A binder for this site faces a mixed chemical problem. A helical stretch rich in proline, alanine and glycine offers little to grip, while nearby acidic and amide side chains give up their water only at a cost. The target is a DUF1330 domain-containing protein from Acidimicrobiales, and the binder is a nanobody. All structures and binding effects here, however plausible, are computed predictions, not measurements.

Target: MSVYMMISYDVSDPEGFAAYNPGSLKEIFATVTKHGGAIVGAGPTDAVTGTPAQTCVCLTFPDADAARAWLDDDEYAPLKAIRYGSTTNITEYIVPAL

Starting nanobody: QVQLVESGGGLVQAGDSLRLSCAASGRTFSIYVDGWFRQALGKEREFVAVINWGGDFTYYTDSVKGRFTISRDNAKNTVYLQMNSLKPEDTAVYYCARIDFRRTPRGGYYIGETYWGQGTQVTVSS

This is the structural model for those sequences.
């Protein structure tokens, strides 16, 4: 069953983050595609209720195992390290597609 | 409003060097980085290099590492791309960009607006 993966965060180090976005977008997209996924939404959040993180990326994957395999992918790992090192308030979760 | 104007493109032979300039005008009060992107005929625009205001942070796409150097002269509000050992695959329209990070009340940032130049053609013949 297809899933959405939601990744949200606040950028704490804009200069370091630039190496991830836009510096590595091609490489990031390639790792997502490797696991059968796609990015279907991204950008600043527009809070309707509550205080969500300031940025959210929405991905699709064919199932939860693929989403988890992407997040743990060895080719993604150095890119993930840039994101983790330049952001705070990080949440990453999976929602079943209807 | 930020305006960016590229110059220095042209036709060169493989192995030659070329230096691009990007003159910025207008004021930016946010944190930003400046960069170069390129677009070859029939391809999507791709990232080349980025530099922060201080000049102490740079990042390059793998295909240009060791050959291209991004630099800046803040007295002239100008960003440079020194391109050495040029190859036919470097042929593209080169765009300067300024990527603005907007601060939020909670002290974090997100990518705000990206300002683009009009581009300068670089053609590398074999």
């Amino acid at each position: 069953m297809s899933v959405y993966m939601m990744i949200s965060y606040d950028v704490s180090d804009p200069e370091g983050f630039a190496a991830y976005n836009p510096g590595s977008l091609k490489e990031i997209f390639a790792t997502v595609t490797k696991h059968g996924g796609a990015i279907v939404g991204a950008g600043p959040t527009d809070a309707v209720t509550g205080t969500p993180a300031q940025t959210c990326v929405c991905l699709t994957f064919p199932d939860a195992d693929a989403a988890r395999a992407w997040l743990d992918d060895d080719e993604y790992a150095p890119l993930k390290a840039i994101r983790y090192g330049s952001t705070t308030n990080i949440t990453e979760y999976i929602v079943p597609a209807l | 409003q930020v305006q960016l104007v590229e110059s220095g493109g042209g036709l060169v032979q493989a192995g030659d060097s070329l230096r691009l300039s990007c003159a910025a005008s207008g004021r930016t009060f946010s944190i930003y980085v400046d960069g170069w992107f390129r677009q070859a005929l029939g391809k999507e625009r791709e990232f080349v290099a980025v530099i922060n205001w201080g000049g102490d942070f740079t990042y390059y796409t793998d295909s240009v590492k060791g050959r291209f150097t991004i630099s800046r002269d803040n007295a002239k509000n100008t960003v440079y791309l020194q391109m050495n050992s040029l190859k036919p695959e470097d042929t593209a329209v080169y765009y300067c960009a300024r990527i603005d990070f907007r601060r939020t009340p909670r002290g974090g940032y997100y990518i705000g607006e990206t300002y683009w130049g009009q581009g300068t053609q670089v053609t590398v013949s074999s």

Numbering is sequential along each chain, without antibody conventions. Edits are always in the binder.

## Mutant 1: positions 56 and 102

Serine goes in place of Asp56 in CDR2, and glycine in place of Arg102 in CDR3. Neither original residue steadily touches the target. The mutant ranks far lower than the start, with no reliable binding geometry. Contacts cannot explain this; altered loop shape might.

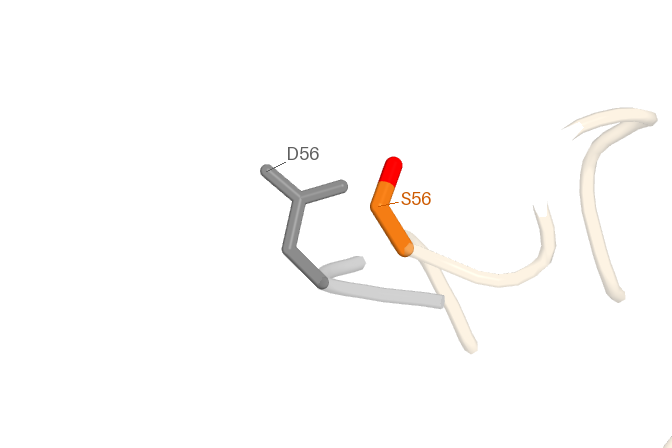
Serine in place of Asp56, old side chain gray and new orange, with no target residue (blue in other close-ups) near enough to draw. Each close-up shows one of several predicted models, with close polar atoms joined by dashes; the text counts only contacts that most of the models share.

## Mutant 2: positions 33, 99 and 104

This mutant has threonine in place of Val33 (CDR1), alanine in place of Ile99 and aspartate in place of Thr104 (both CDR3). Val33 touches target Glu15 and Ala18, Ile99 meets target Pro22, and Thr104 hydrogen-bonds to target Gln54. Predicted affinity decreases sharply, and placement is uncertain. Lost nonpolar surface or added charge could be responsible.

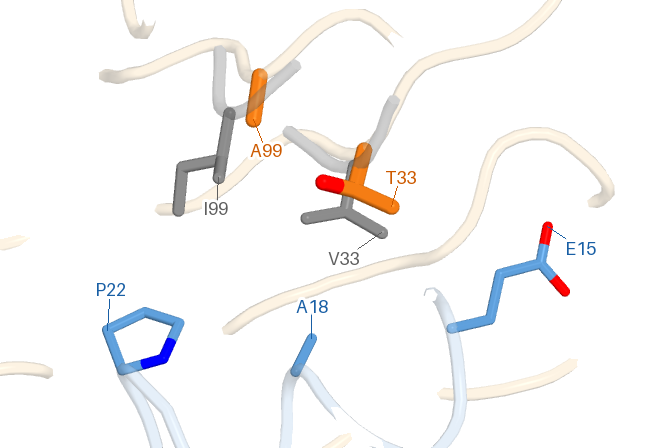
Threonine in place of Val33 and alanine in place of Ile99, with target Glu15, Ala18 and Pro22.

## Mutant 3: positions 59 and 101

The edits are phenylalanine in place of Tyr59 (CDR2), which covers target Ala19 and Gly23, and tyrosine in place of Phe101 (CDR3), which lies against target Pro14 and Phe17. The mutant ranks far higher and becomes the best design so far. Phe59 keeps the same partners, while Tyr101 gives up Phe17 and hydrogen-bonds to the Pro14 backbone. That bond may help, but neither edit is tested alone.

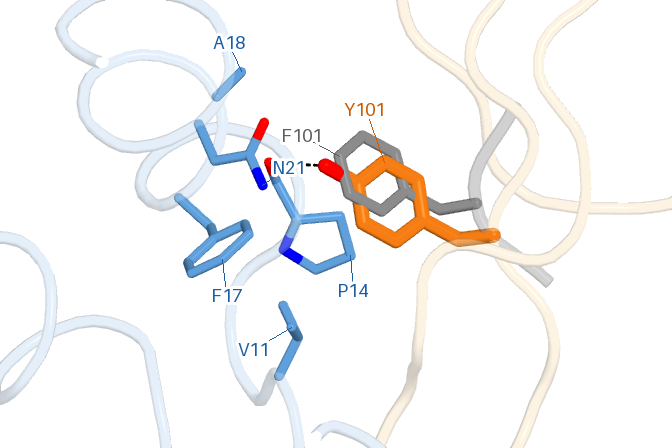
Tyrosine in place of Phe101, with target Val11, Pro14 and Phe17.

## Mutant 4: positions 52 and 57

In CDR2, methionine goes in place of Asn52 and tyrosine in place of Phe57. Both originals contact target Glu15, Asn52 with a hydrogen bond. Predicted affinity decreases steeply, and no dependable complex emerges. Methionine cannot donate that bond and may crowd the site.

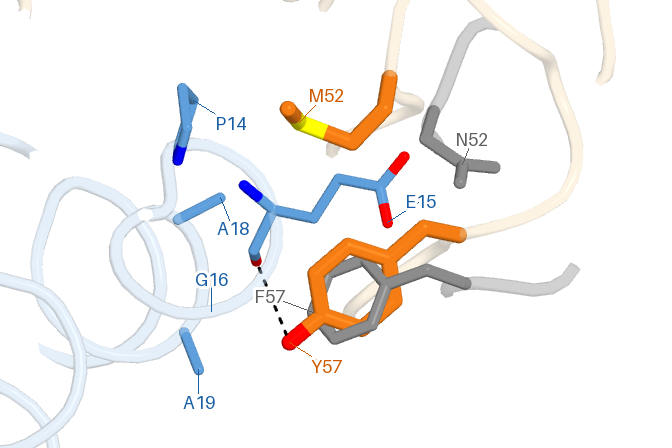
Methionine in place of Asn52 and tyrosine in place of Phe57, around target Glu15.

## Mutant 5: positions 99, 105 and 106

CDR3 receives tyrosine in place of Ile99, serine in place of Pro105 and phenylalanine in place of Arg106. Ile99 touches target Pro22, and Pro105 target Gln54. Arg106 forms a salt bridge with target Asp10 and hydrogen-bonds to the target's Pro52 backbone. The design ranks far lower, its position unresolved. Phenylalanine can make neither of arginine's polar interactions, one plausible cause.

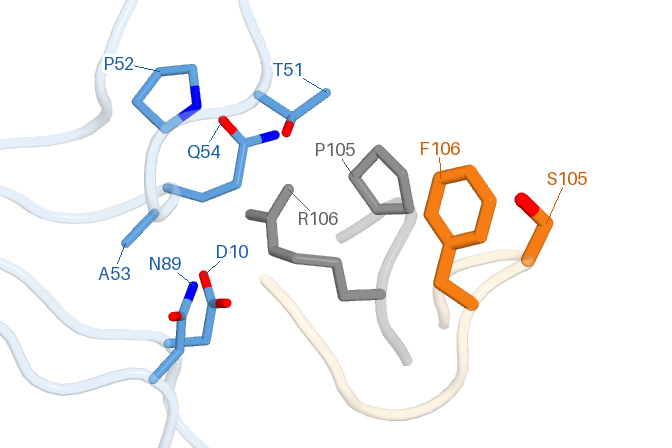
Phenylalanine in place of Arg106 and serine in place of Pro105, with target Asp10, Pro52 and Gln54.

## Mutant 6: positions 105 and 106

Histidine goes in place of Pro105, beside target Gln54, and tyrosine in place of Arg106, the partner of target Asp10. A large decrease in predicted affinity follows. Neither newcomer holds a steady contact, and binder Thr104 loses touch with Asp10, suggesting that this part of the loop loses its anchorage.

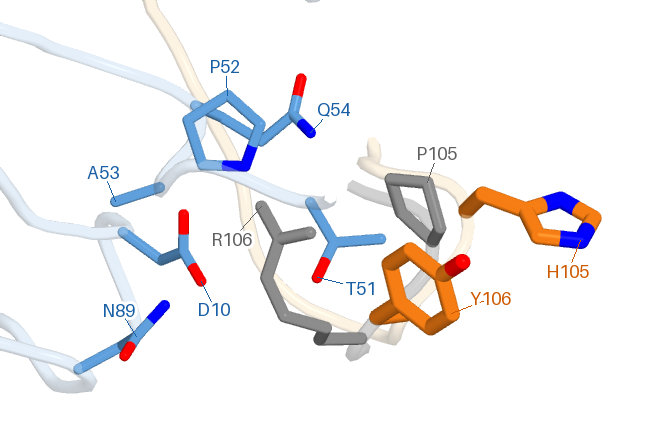
Tyrosine in place of Arg106 and histidine in place of Pro105, with target Asp10, Pro52 and Gln54.

## Mutant 7: positions 31, 59 and 106

Here we have threonine in place of Ile31 (CDR1), tyrosine in place of Phe59 and serine in place of Arg106. The originals contact target Pro14, Ala19 and Gly23, and Asp10 and Pro52, respectively. The mutant ranks far lower. Thr31 still meets Pro14 and Tyr59 adds a hydrogen bond to target Ser24, but Ser106 only grazes Asp10, and binder Tyr101 loses its backbone bond. The missing salt bridge probably outweighs the gain.

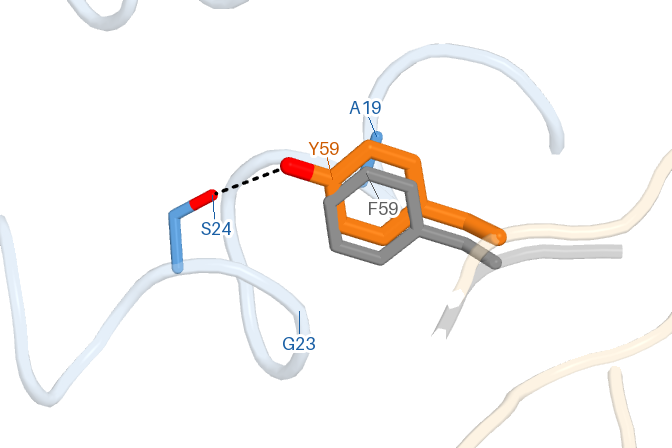
Tyrosine in place of Phe59, with target Ala19, Gly23 and Ser24.

## Mutant 8: positions 101 and 106

Valine goes in place of Tyr101, which bonds to target Pro14, and proline in place of Arg106, which pairs with target Asp10. Predicted affinity decreases greatly, without a credible docking arrangement. Both new side chains are short and nonpolar, so two polar anchors are presumably lost together.

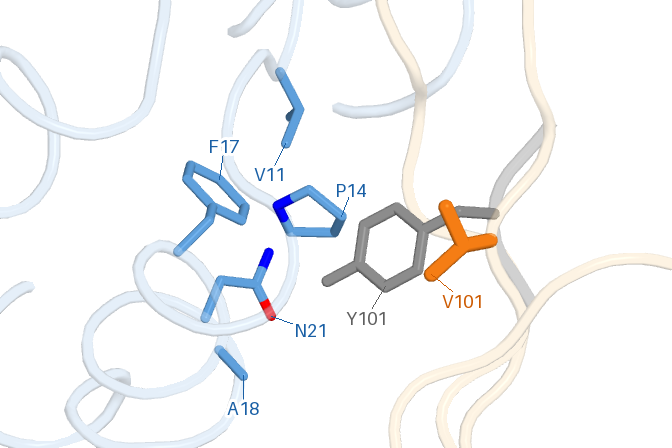
Valine in place of Tyr101, with target Val11, Pro14 and Phe17.

## Mutant 9: positions 59 and 101

The edits are isoleucine in place of Phe59, over target Ala19 and Gly23, and leucine in place of Tyr101, against target Pro14. This pair ranks far lower and cannot be placed reliably. Branched chains may cover this shallow surface less well than flat rings.

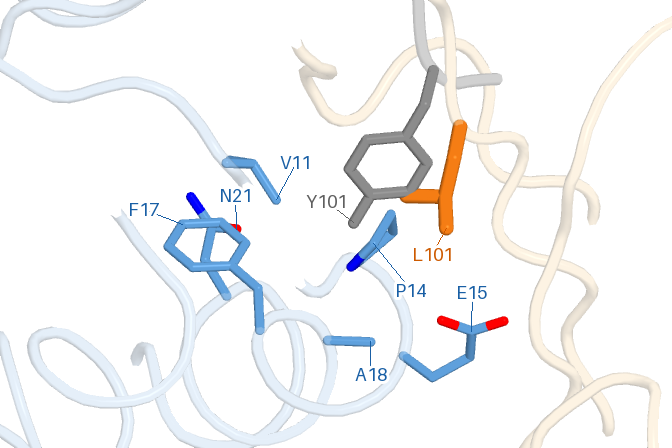
Leucine in place of Tyr101, with target Val11, Pro14 and Phe17.

## Mutant 10: positions 52, 59 and 112

Serine goes in place of Asn52, which hydrogen-bonds to target Glu15, and tyrosine in place of Phe59, over target Ala19 and Gly23. CDR3 also takes alanine in place of Gly112, which has no steady target contact. Predicted affinity increases, making this the best design so far.

Ser52 touches Glu15 without the hydrogen bond, Tyr59 keeps the same partners, and Ala112 stays clear of the target. Binder Asp56 no longer sits close to Glu15, which may ease charge repulsion. Tyr101 loses its backbone bond, so that bond seems dispensable.

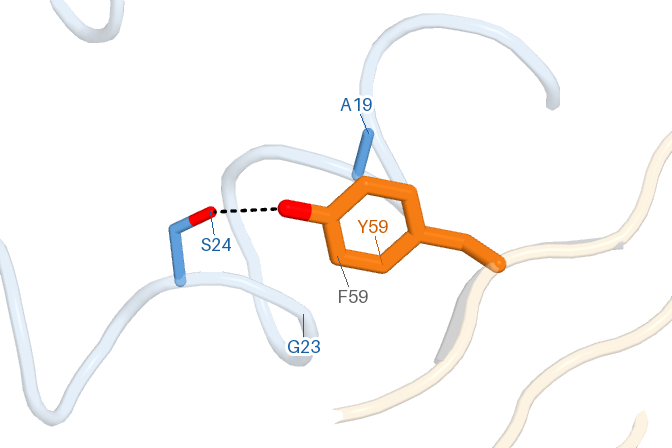
Tyrosine in place of Phe59, with target Ala19, Gly23 and Ser24.

## Mutant 11: positions 52 and 57

Next come histidine in place of Ser52 and leucine in place of Phe57, both originals touching target Glu15. The mutant ranks far lower. Glu15 remains in contact, but binder Ile31, Phe47 and Tyr59 lose target Pro14, Pro22 and Ala19, respectively, while other contacts form. The bulkier histidine may push the binder into a poorer fit.

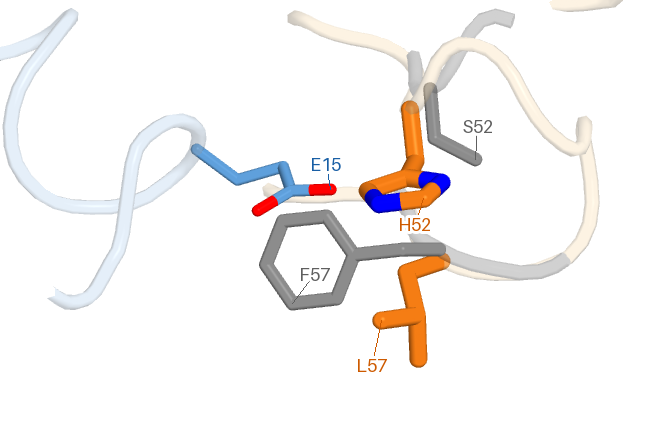
Histidine in place of Ser52 and leucine in place of Phe57, with target Glu15.

## Mutant 12: positions 108 and 109

CDR3 takes asparagine in place of Gly108, which brushes target Val11, and methionine in place of Tyr109. Tyr109 rests on target Val11 and Pro14 and shares a backbone-to-backbone hydrogen bond with Val11. Predicted affinity decreases sharply, and the complex is ill defined. Methionine could still make a backbone bond, so the lost ring or lost glycine flexibility is a likelier cause.

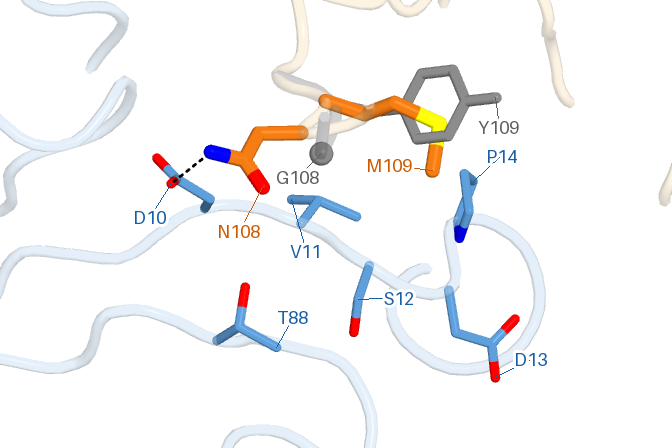
Asparagine in place of Gly108 and methionine in place of Tyr109, with target Val11 and Pro14.

## Mutant 13: positions 33, 106 and 110

The edits are tyrosine in place of Val33, isoleucine in place of Arg106 and glutamine in place of Tyr110 (CDR3). Val33 now only skims target Ala18, Arg106 holds target Asp10, and Tyr110 lies against target Pro44 and Gln54. The result ranks far lower, with no trustworthy placement. Crowding at 33 could compound the loss of charge and ring in CDR3.

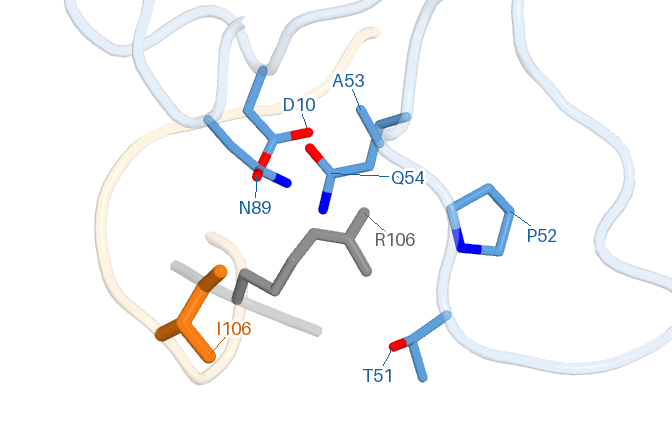
Isoleucine in place of Arg106, with target Asp10, Pro52 and Gln54.

## Mutant 14: positions 33 and 99

Isoleucine goes in place of Val33, which skims target Ala18, and glutamine in place of Ile99, which touches target Pro22. The mutant ranks higher and is carried forward. Ile33 settles against Ala18, while Gln99 keeps Pro22 and hydrogen-bonds to target Asn21. Binder Val50 shifts from Ala18 to Pro22, and binder Trp53 gains target Glu15. Snugger packing and the amide pairing may both contribute.

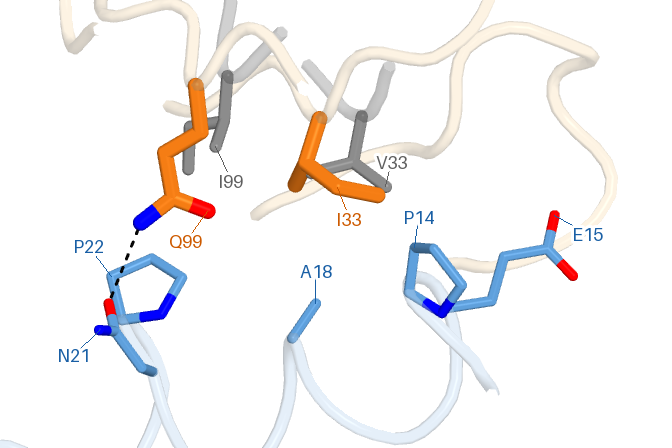
Isoleucine in place of Val33 and glutamine in place of Ile99, with target Ala18, Asn21 and Pro22.

## Mutant 15: positions 33 and 109

Methionine goes in place of Ile33, against target Ala18, and glutamine in place of Tyr109, against target Val11 and Pro14. Predicted affinity decreases heavily, leaving the orientation in doubt. Flexible chains may fit these nonpolar patches less well than the more rigid originals.

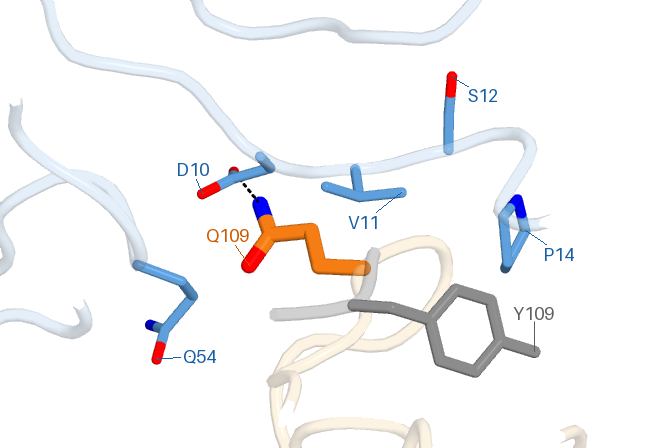
Glutamine in place of Tyr109, with target Val11 and Pro14.

## Mutant 16: positions 57 and 106

The edits are valine in place of Phe57, against target Glu15, and leucine in place of Arg106, which now bonds to the target's Thr51 backbone as well as Pro52 and Asp10. The design ranks far lower. Val57 retains Glu15, but Leu106 merely brushes target Asn89. Losing arginine's polar network is the likeliest explanation.

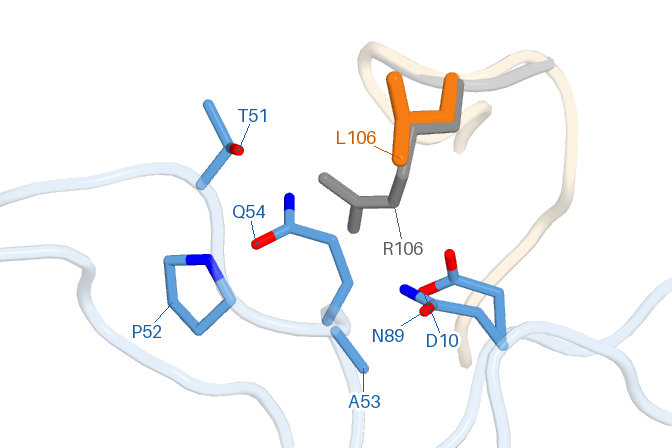
Leucine in place of Arg106, with target Asp10, Thr51, Pro52 and Asn89.

## Mutant 17: positions 104 and 109

Proline goes in place of Thr104, which touches target Asp10 and Gln54, and glutamate in place of Tyr109, which covers target Val11 and Pro14. Predicted affinity decreases steeply, and no convincing complex forms. Proline may distort the loop, while glutamate brings negative charge near Asp10.

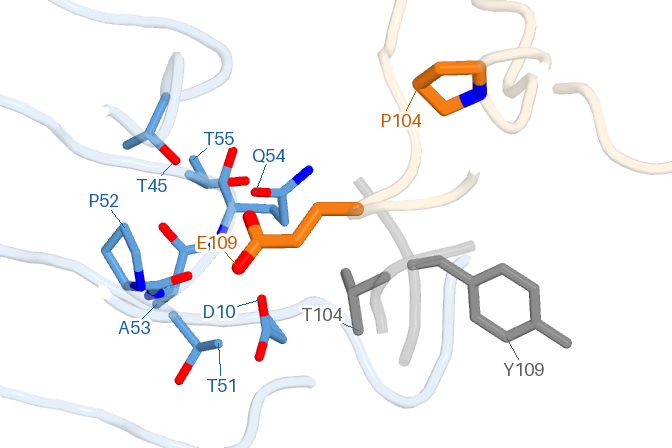
Proline in place of Thr104 and glutamate in place of Tyr109, with target Asp10 and Gln54.

## What the target asks of a binder

Mutant 14 is the best design overall, ranking far higher than the start, with a confidently modelled interface. It differs from the start by Ile33, Ser52, Gln99, Tyr101 and Ala112.

Final nanobody: QVQLVESGGGLVQAGDSLRLSCAASGRTFSIYIDGWFRQALGKEREFVAVISWGGDFTYYTDSVKGRFTISRDNAKNTVYLQMNSLKPEDTAVYYCARQDYRRTPRGGYYIAETYWGQGTQVTVSS

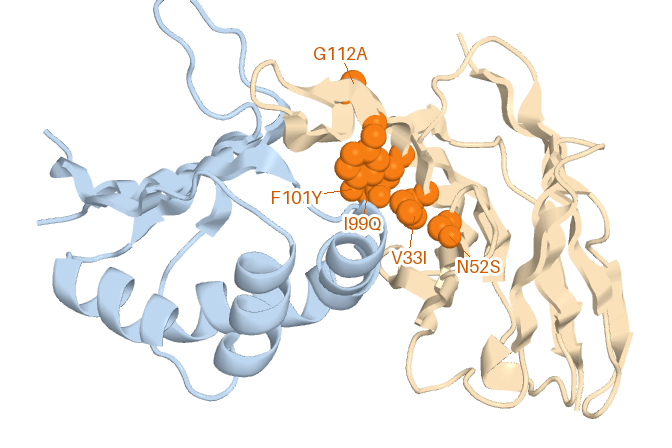
The final complex, target pale blue and binder pale orange, with changed side chains as orange spheres.

The predictions favor a long, positive hydrogen-bond donor, binder Arg106, facing target Asp10 and the Thr51 and Pro52 backbone. They favor binder rings on shallow target surfaces: Tyr101 and Tyr109 on Val11 and Pro14, Tyr110 on Pro44, Phe57 on Glu15, tyrosine or phenylalanine at 59 on Ala19 and Gly23, and framework Phe37 and Phe47 on Pro22. Binder Ile31 and Ile33 supply compact packing on target Pro14 and Ala18. Modest polar side chains suit the polar spots: in the final model, binder Ser52 hydrogen-bonds to target Glu15, and binder Gln99 to target Asn21.

The predictions argue against replacing Arg106, trading those rings for nonaromatic chains, enlarging binder position 52 or adding acids near target Asp10. Every mutant combines edits, so these are recurring patterns rather than isolated effects.